Biochemist: The target is an archaeal thioredoxin family protein: MKDIKIKVVGPQNPCKRCKATKSVVEEAVHQHFTSAQQEHITITHVDVSAPETIEAYGLLDTPAVVINDTIVSEGEIPKTDYIKRKLLEFHE

The starting nanobody, numbered sequentially along its chain, is: QVQLVESGGGSAQPGGSLRLSCAVSGSISNIHFMGWFRQAPGKQRELVARIRASDGAINYADSVKGRFTISRDNGWNTVYLQSNSLKPEDSAVYYCNVEERIPEYGGLENYWGQGTQVTVSS

In silico complex, binder last:
């Protein structure tokens, strides 16, 4: 299985919406991947204003979700089913 | 069946200019951002410039501010990148990108062109 890197992008001190977005991502991962597969999946909080984040994506509307450098959600809390679908696309 | 087709790439001397175009075909009902990314060999893809459709706000990478200008036609069928004062560091494959908002899911679909090579001689 290829490594999947998931970034939940928001302020350095995550707001309620950013924490909710991270929970959505965690739920999607836990529902559809085995424990062995989850060893290849990382979920991190990333500061929206960090220089490397701005260089890569620009100033994102938060909360945002980035999977393997693709912006899959921006400015809204995504639904768990949507994140699941996107993860399956990257798993392939 | 959305397609993005870039044109206008090629070779330039330092200090030269290129104008990139991206033609969008097919139906995109809810554009969030439209713009340009680039990727040099061995490097991560990075933002160059993008325009938010709702209010026209423009983001430029710091490395291109003052040298590159992004624009679009009234119908969002074409986005342009006027690339002036080119440097060897600007050499990369340039990709057009459109983000389509999917409201019922809180997510985005991304559409990418095939890329157009820009090479600035050293």
């Amino acid at each position: 299985m290829k490594d999947i890197k998931i970034k939940v992008v928001g302020p350095q001190n995550p707001c309620k919406r950013c924490k909710a977005t991270k929970s959505v991502v965690e739920e999607a991962v836990h529902q559809h991947f085995t424990s062995a597969q989850q060893e290849h999946i990382t979920i991190t909080h990333v500061d929206v204003s960090a220089p490397e984040t701005i260089e890569a994506y620009g100033l994102l509307d938060t909360p945002a979700v980035v999977i393997n450098d693709t912006i899959v959600s921006e400015g809204e809390i995504p639904k768990t089913d949507y994140i699941k679908r996107k993860l399956l696309e990257f798993h392939e | 069946q959305v397609q993005l087709v870039e044109s206008g790439g090629g070779s330039a001397q330092p200090g030269g200019s290129l104008r990139l175009s991206c033609a969008v075909s097919g139906s995109i009902s809810n554009i969030h951002f439209m713009g340009w990314f680039r990727q040099a060999p061995g490097k991560q893809r990075e933002l160059v410039a993008r325009i938010r459709a709702s209010d026209g706000a423009i983001n430029y990478a710091d490395s291109v501010k003052g040298r590159f200008t992004i624009s679009r036609d009234n119908g969002w069928n074409t986005v342009y990148l006027q690339s002036n004062s080119l440097k060897p560091e600007d050499s990369a494959v340039y990709y057009c990108n459109v983000e389509e908002r999917i409201p019922e899911y809180g997510g985005l679909e991304n559409y990418w062109g095939q890329g157009t090579q820009v090479t600035v001689s050293s």

Structural biologist: Every structure and binding outcome here is predicted, and none comes from a measurement.

Biochemist: I'm curious whether R50S with N59W leaves the target bound more firmly than the starting design does.

Structural biologist: No, far less firmly, by prediction. In the binder's CDR2, Arg50 forms a salt bridge with target Glu74, while Asn59 only grazes target Leu59. With both replaced, the complex cannot be modelled confidently. Losing the charge pair could explain that, but so could the bulky tryptophan. The starting design remains our reference.

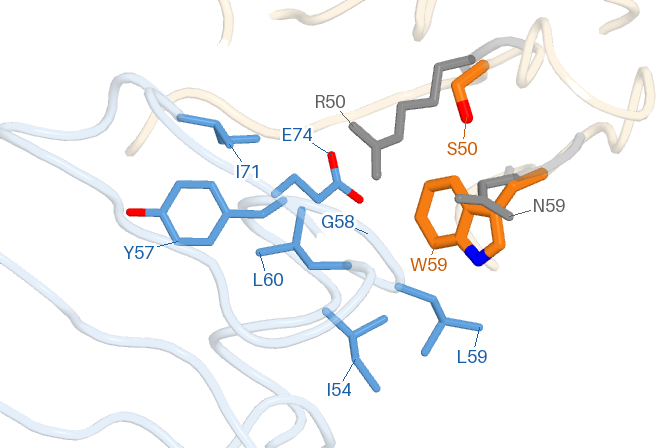
R50S and N59W near target Leu59 and Glu74, with old side chains gray, new ones orange and target residues blue. The close-ups each come from a single predicted structure, whose polar contacts are dashed; the text counts only contacts that most of the models share.

Biochemist: True or false: F33S makes the nanobody a weaker binder.

Structural biologist: False, it is predicted to bind far more strongly. Phe33 in CDR1 lies against target Glu74, whereas serine makes no consistent contact. The neighbouring His32 gains a hydrogen bond to Glu74, and framework Arg45 gains a salt bridge to target Asp69, although hydrogen bonds to that aspartate are lost. Removing the ring may give Glu74 more suitable polar surroundings. This variant becomes the reference.

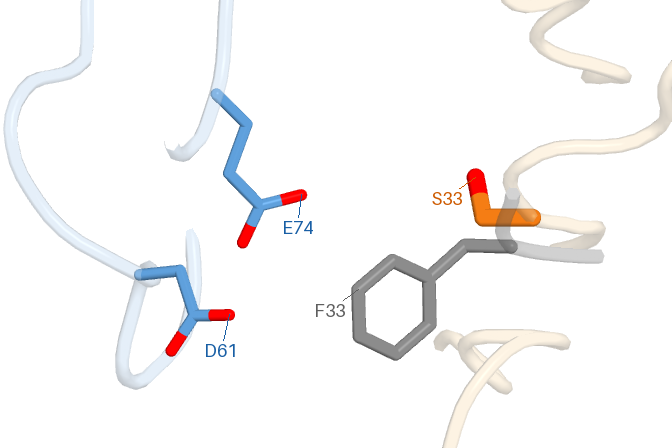
F33S beside target Asp61 and Glu74.

Biochemist: How would L108G change the interaction with the target?

Structural biologist: It would be expected to weaken it greatly. Leu108 in CDR3 rests on target strand residues Ile71, Val72 and Ser73, and its backbone hydrogen-bonds to Val72 and Tyr82. The glycine variant has no reliable placement on the target, probably because it removes that packing and loosens the loop.

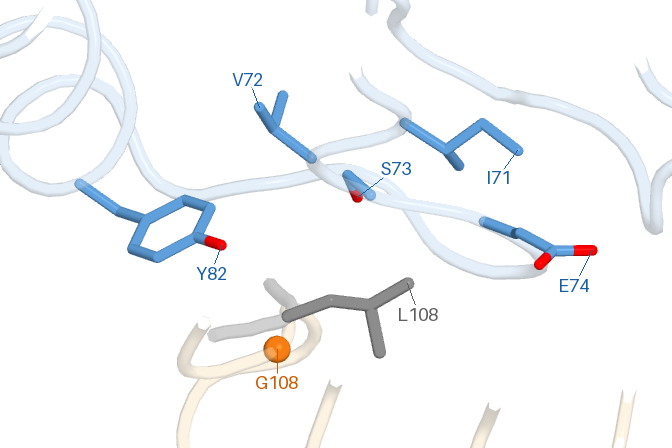
L108G beside target Ile71, Val72, Ser73 and Tyr82.

Biochemist: Does G106R hold the target more firmly than the reference does?

Structural biologist: Yes, more firmly in the model. Gly106 in CDR3 offers only a backbone hydrogen bond to target Ser73. Arginine instead reaches along target Glu76, Ile77 and Lys79 and hydrogen-bonds to the Ile77 backbone. These contacts apparently outweigh having its positive charge near Lys79. The substitution is carried forward.

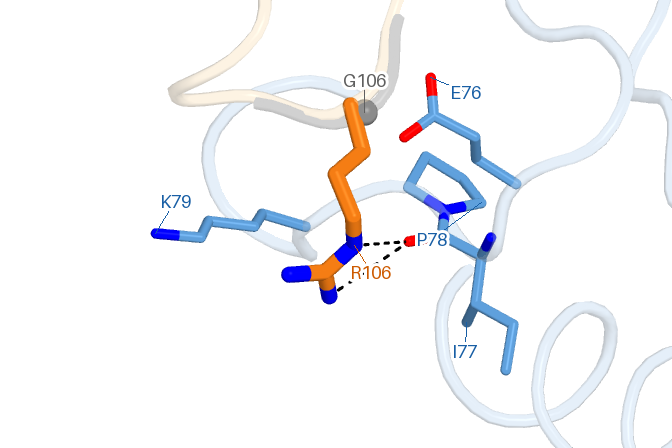
G106R beside target Glu76, Ile77 and Lys79.

Biochemist: True or false: N59D with E99M weakens binding.

Structural biologist: False, predicted binding strengthens. Binder Asp59 keeps the asparagine's hydrogen bond to the backbone of target Leu59, though it no longer lies against Gly58. In CDR3, Glu99 sits near the similarly negative target Glu74; methionine removes that charge and contacts target Ile71. Relieving repulsion is a plausible benefit, but this comparison cannot divide the credit. Both substitutions join the reference.

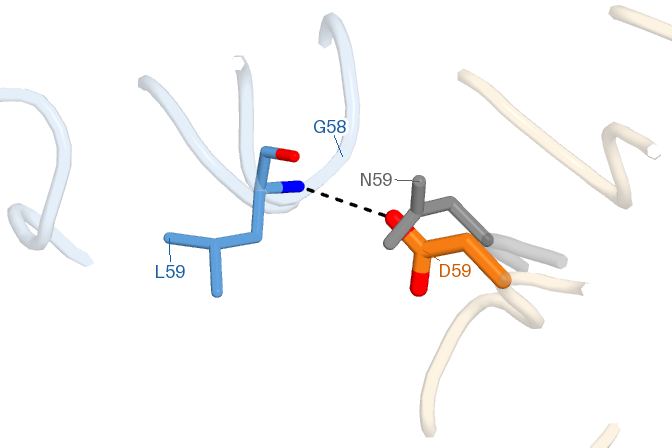
N59D beside target Gly58 and Leu59.

Biochemist: How would E109W affect the interaction?

Structural biologist: The prediction is that it would weaken it. Glu109 in CDR3 forms salt bridges with Arg85 and Lys86 on a target helix, despite the nearby Glu89. Tryptophan gives up both and merely brushes target Tyr82 and Lys86, so its large ring seems to offer little in return. We keep glutamate.

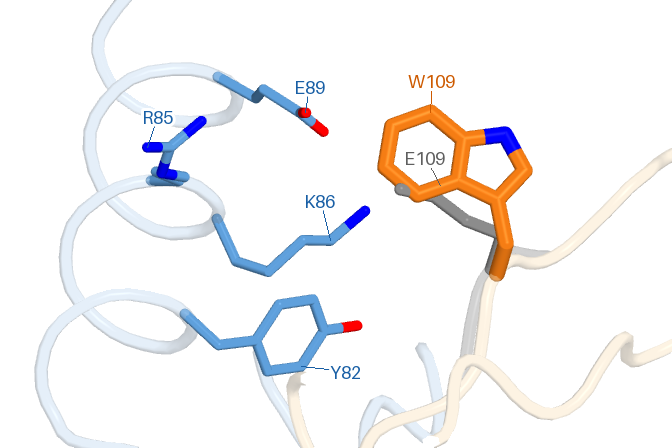
E109W beside target Tyr82, Arg85, Lys86 and Glu89.

Biochemist: I'd appreciate your insight on D59N with R106G. Is the target bound more firmly?

Structural biologist: No, the modelled binding is much weaker. Both binder positions return to their starting residues. Asn59 now scarcely reaches target Leu59, and Gly106 exchanges the contacts with target Glu76, Ile77 and Lys79 for a backbone hydrogen bond to Ser73. Either loss could contribute, and the reference is unchanged.

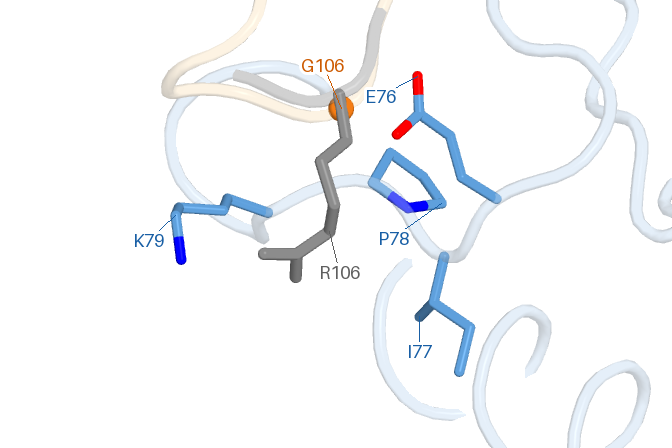
R106G beside the target loop from Glu76 to Lys79.

Biochemist: True or false: L108M makes a weaker binder.

Structural biologist: True, and the predicted loss is large. Yet methionine keeps the leucine's backbone hydrogen bonds to target Val72 and Tyr82, still covers Val72 and Ser73, and also touches Ile71. The contacts don't explain this result. A more flexible side chain might cost more to hold in place, but that is conjecture. Leucine stays.

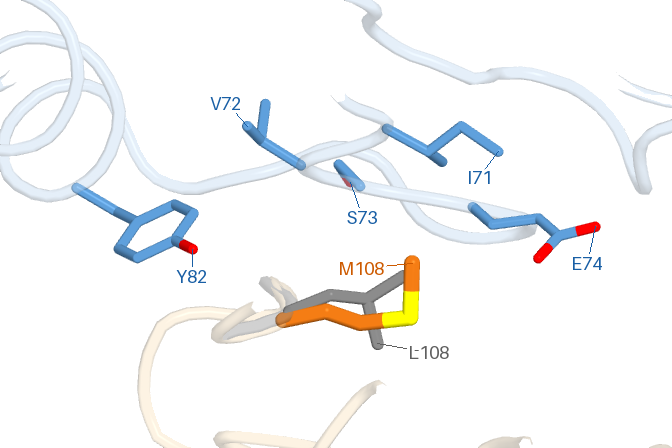
L108M beside target Ile71, Val72, Ser73 and Tyr82.

Biochemist: What would R106Y together with L108E do to the interaction?

Structural biologist: They would weaken it sharply, according to the prediction. Binder Tyr106 still meets target Glu76 and Lys79 and gains a backbone bond to Ser73, but loses Ile77. Binder Glu108 retains its backbone bonds and adds a hydrogen bond to the backbone of target Glu74, while losing the packing against Val72 and Ser73. A carboxylate may be poorly suited to the leucine's place, though either substitution could be responsible. Neither is kept.

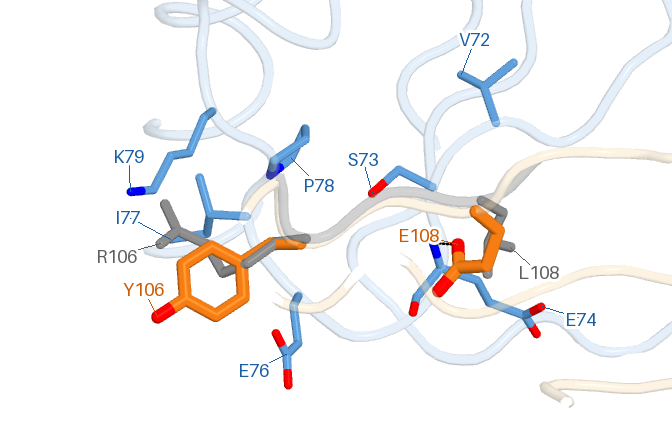
R106Y and L108E near target Val72, Ser73, Glu74, Glu76 and Lys79.

Biochemist: I wonder whether G107V gives a firmer hold than the reference.

Structural biologist: No, the computed hold is weaker. Gly107 in CDR3 only skims target Val72 and Tyr82. Valine settles against target Pro78 and Tyr82, but the adjacent binder Leu108 loses its backbone hydrogen bond to Tyr82. I infer that a side chain here disturbs the close approach of the loop's backbone. Glycine is retained.

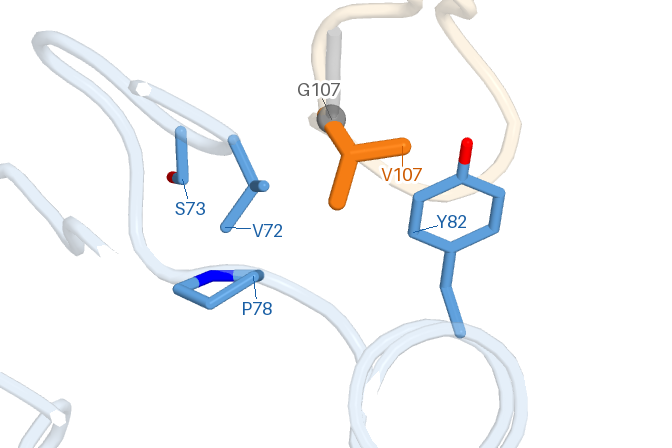
G107V beside target Val72, Pro78 and Tyr82.

Biochemist: True or false: R106Q weakens the nanobody's binding.

Structural biologist: False; its predicted binding barely shifts. Glutamine preserves the contact with target Glu76 and the hydrogen bond to the Ile77 backbone, and its own backbone bonds to target Ser73. It packs less extensively but also avoids placing a positive charge by target Lys79, so the effects may cancel. The charge appears dispensable, although Arg106 remains in the reference.

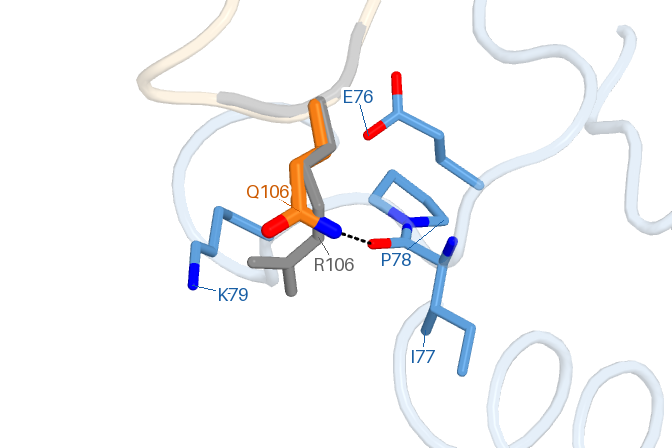
R106Q beside target Glu76, Ile77 and Lys79.

Biochemist: How would Y105S with L108F change the interaction?

Structural biologist: They would be expected to weaken it. In CDR3, Ser105 keeps the tyrosine's backbone bond to target Lys79 and its contact with Tyr82. Phe108 keeps its backbone bonds and spreads along the target strand from Ile71 to Glu74. Farther away, framework Arg45, Glu46 and Leu47 lose contacts with target Asp69 and Glu55. The binder may sit a little differently, but the local contacts give no clear explanation. The reference stands.

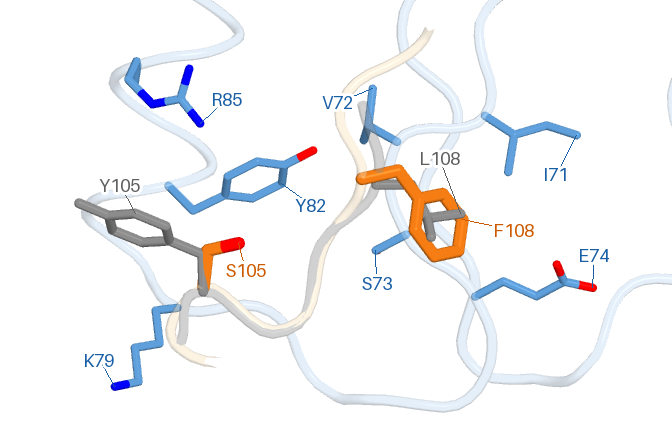
Y105S and L108F near target Ile71, Val72, Glu74, Lys79 and Tyr82.

Biochemist: Would Y105M with G107V leave the target more firmly bound?

Structural biologist: No, far less firmly in the prediction. Binder Met105 still touches target Tyr82 but lacks the backbone hydrogen bond to Lys79, while Val107 again meets target Pro78 and Tyr82. Since G107V alone gives a smaller drop, replacing Tyr105 seems to add to the damage, perhaps through that missing bond. Neither substitution goes forward.

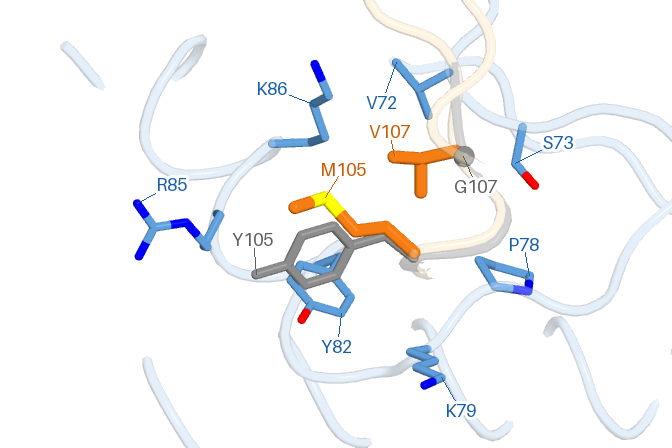
Y105M and G107V near target Pro78, Lys79 and Tyr82.

Biochemist: True or false: Y105I with G107I makes a weaker binder.

Structural biologist: True, a much weaker one as modelled. Binder Ile107 presses against target Val72, Tyr82 and Lys86, and Ile105 also contacts Tyr82. However, the backbone bonds from binder position 105 to target Lys79 and from Leu108 to Tyr82 both disappear. Added hydrophobic contact apparently cannot make up for a disturbed backbone fit, so we stay with the reference.

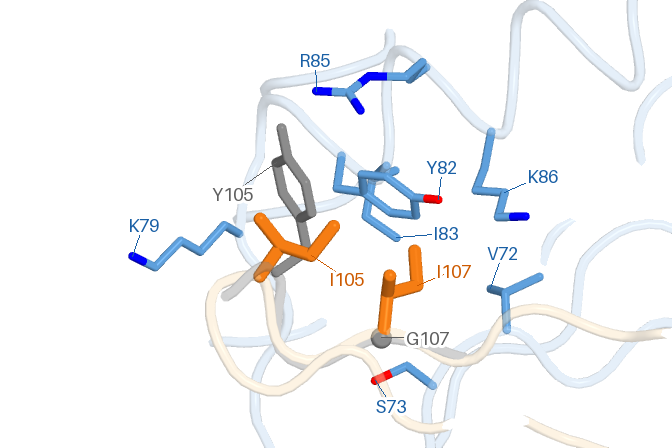
Y105I and G107I near target Val72, Lys79, Tyr82 and Lys86.

Biochemist: How would R106G alone change the interaction?

Structural biologist: It would weaken the predicted interaction. Glycine recovers its backbone bond to target Ser73 but gives up the contacts with Glu76, Ile77 and Lys79, and binder Glu104 loses its backbone bond to Lys79. The drop is smaller than when D59N accompanies it, which suggests that binder Asp59 also helps, at least in that setting. Arginine stays.

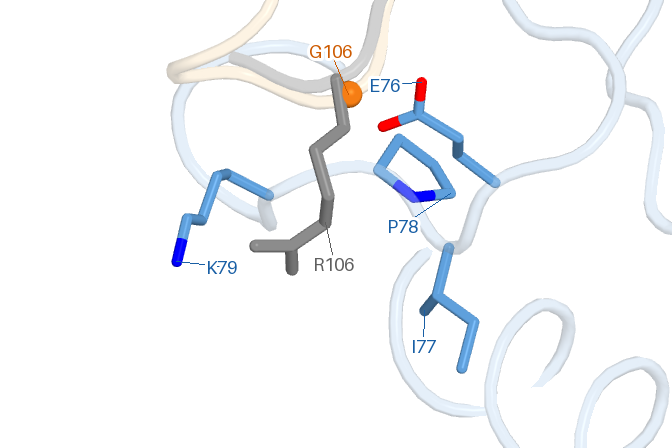
R106G beside target Glu76, Ile77, Pro78 and Lys79.

Biochemist: I'm curious whether L108I binds the target more firmly than the reference does.

Structural biologist: No, about as firmly, by prediction. Isoleucine preserves the backbone bonds to target Val72 and Tyr82 and lies against Val72, Ser73 and Glu74. Considering how methionine fares, this site seems to prefer a branched aliphatic side chain, with hydrophobicity alone being insufficient. The reference keeps Leu108.

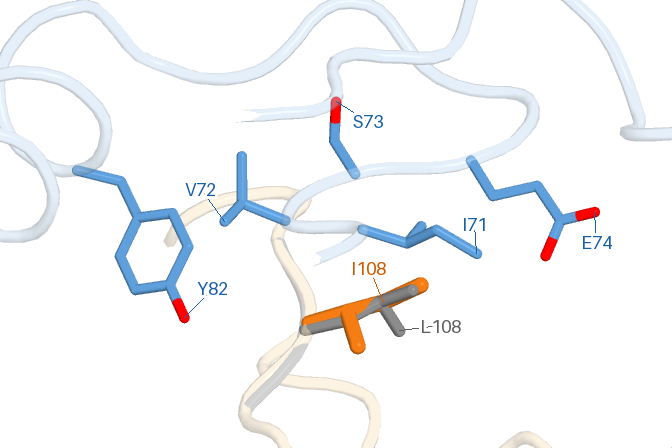
L108I beside target Val72, Ser73, Glu74 and Tyr82.

Biochemist: Which design comes out best overall?

Structural biologist: The one carrying F33S, N59D, E99M and G106R. Its interface is modelled confidently, and it is predicted to bind far better than the starting nanobody.

Its sequence is: QVQLVESGGGSAQPGGSLRLSCAVSGSISNIHSMGWFRQAPGKQRELVARIRASDGAIDYADSVKGRFTISRDNGWNTVYLQSNSLKPEDSAVYYCNVMERIPEYRGLENYWGQGTQVTVSS

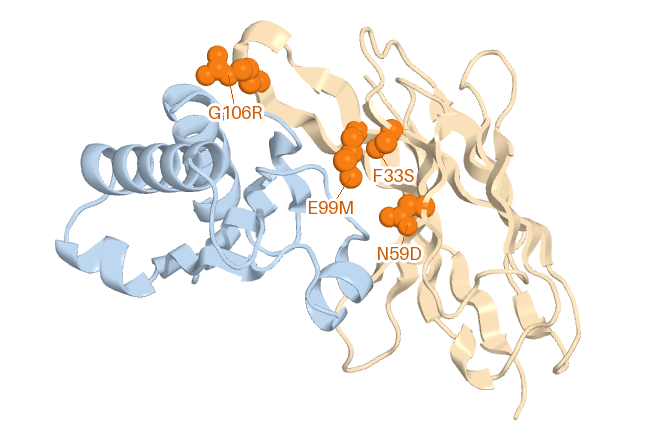
The whole final complex, with the target pale blue, the binder pale orange and the side chains that differ from the start as orange spheres.

Biochemist: What does this target want from a binder?

Structural biologist: The predictions favor a CDR3 whose backbone fits closely against the target, with Tyr105 bonding to target Lys79, and Leu108 to target Val72 and Tyr82. That fit appears best served by tyrosine at 105, glycine at 107, and leucine or isoleucine at 108. Position 106 suits a long polar side chain, arginine or glutamine, that reaches the backbone of target Ile77. Glutamate at 109 complements target Arg85 and Lys86.

Around target Glu74, the favored design offers His32, Arg50 and Arg52 as polar or positive partners, with a small serine at 33. Uncharged Met99 against target Ile71 is favored together with Asp59 beside target Leu59. Framework Arg45 and Leu47 and CDR3 Asn110 also make contacts, but no variant tests them.

The predictions argue against phenylalanine at 33, glycine at 106, branched side chains at 107, glycine or methionine at 108, and tryptophan at 109. Replacing Arg50 or Tyr105, or putting glutamate or phenylalanine at 108, also looks risky, though that evidence comes only from paired substitutions. Extra packing alone is a poor guide to predicted binding here, especially when it costs a CDR3 backbone hydrogen bond.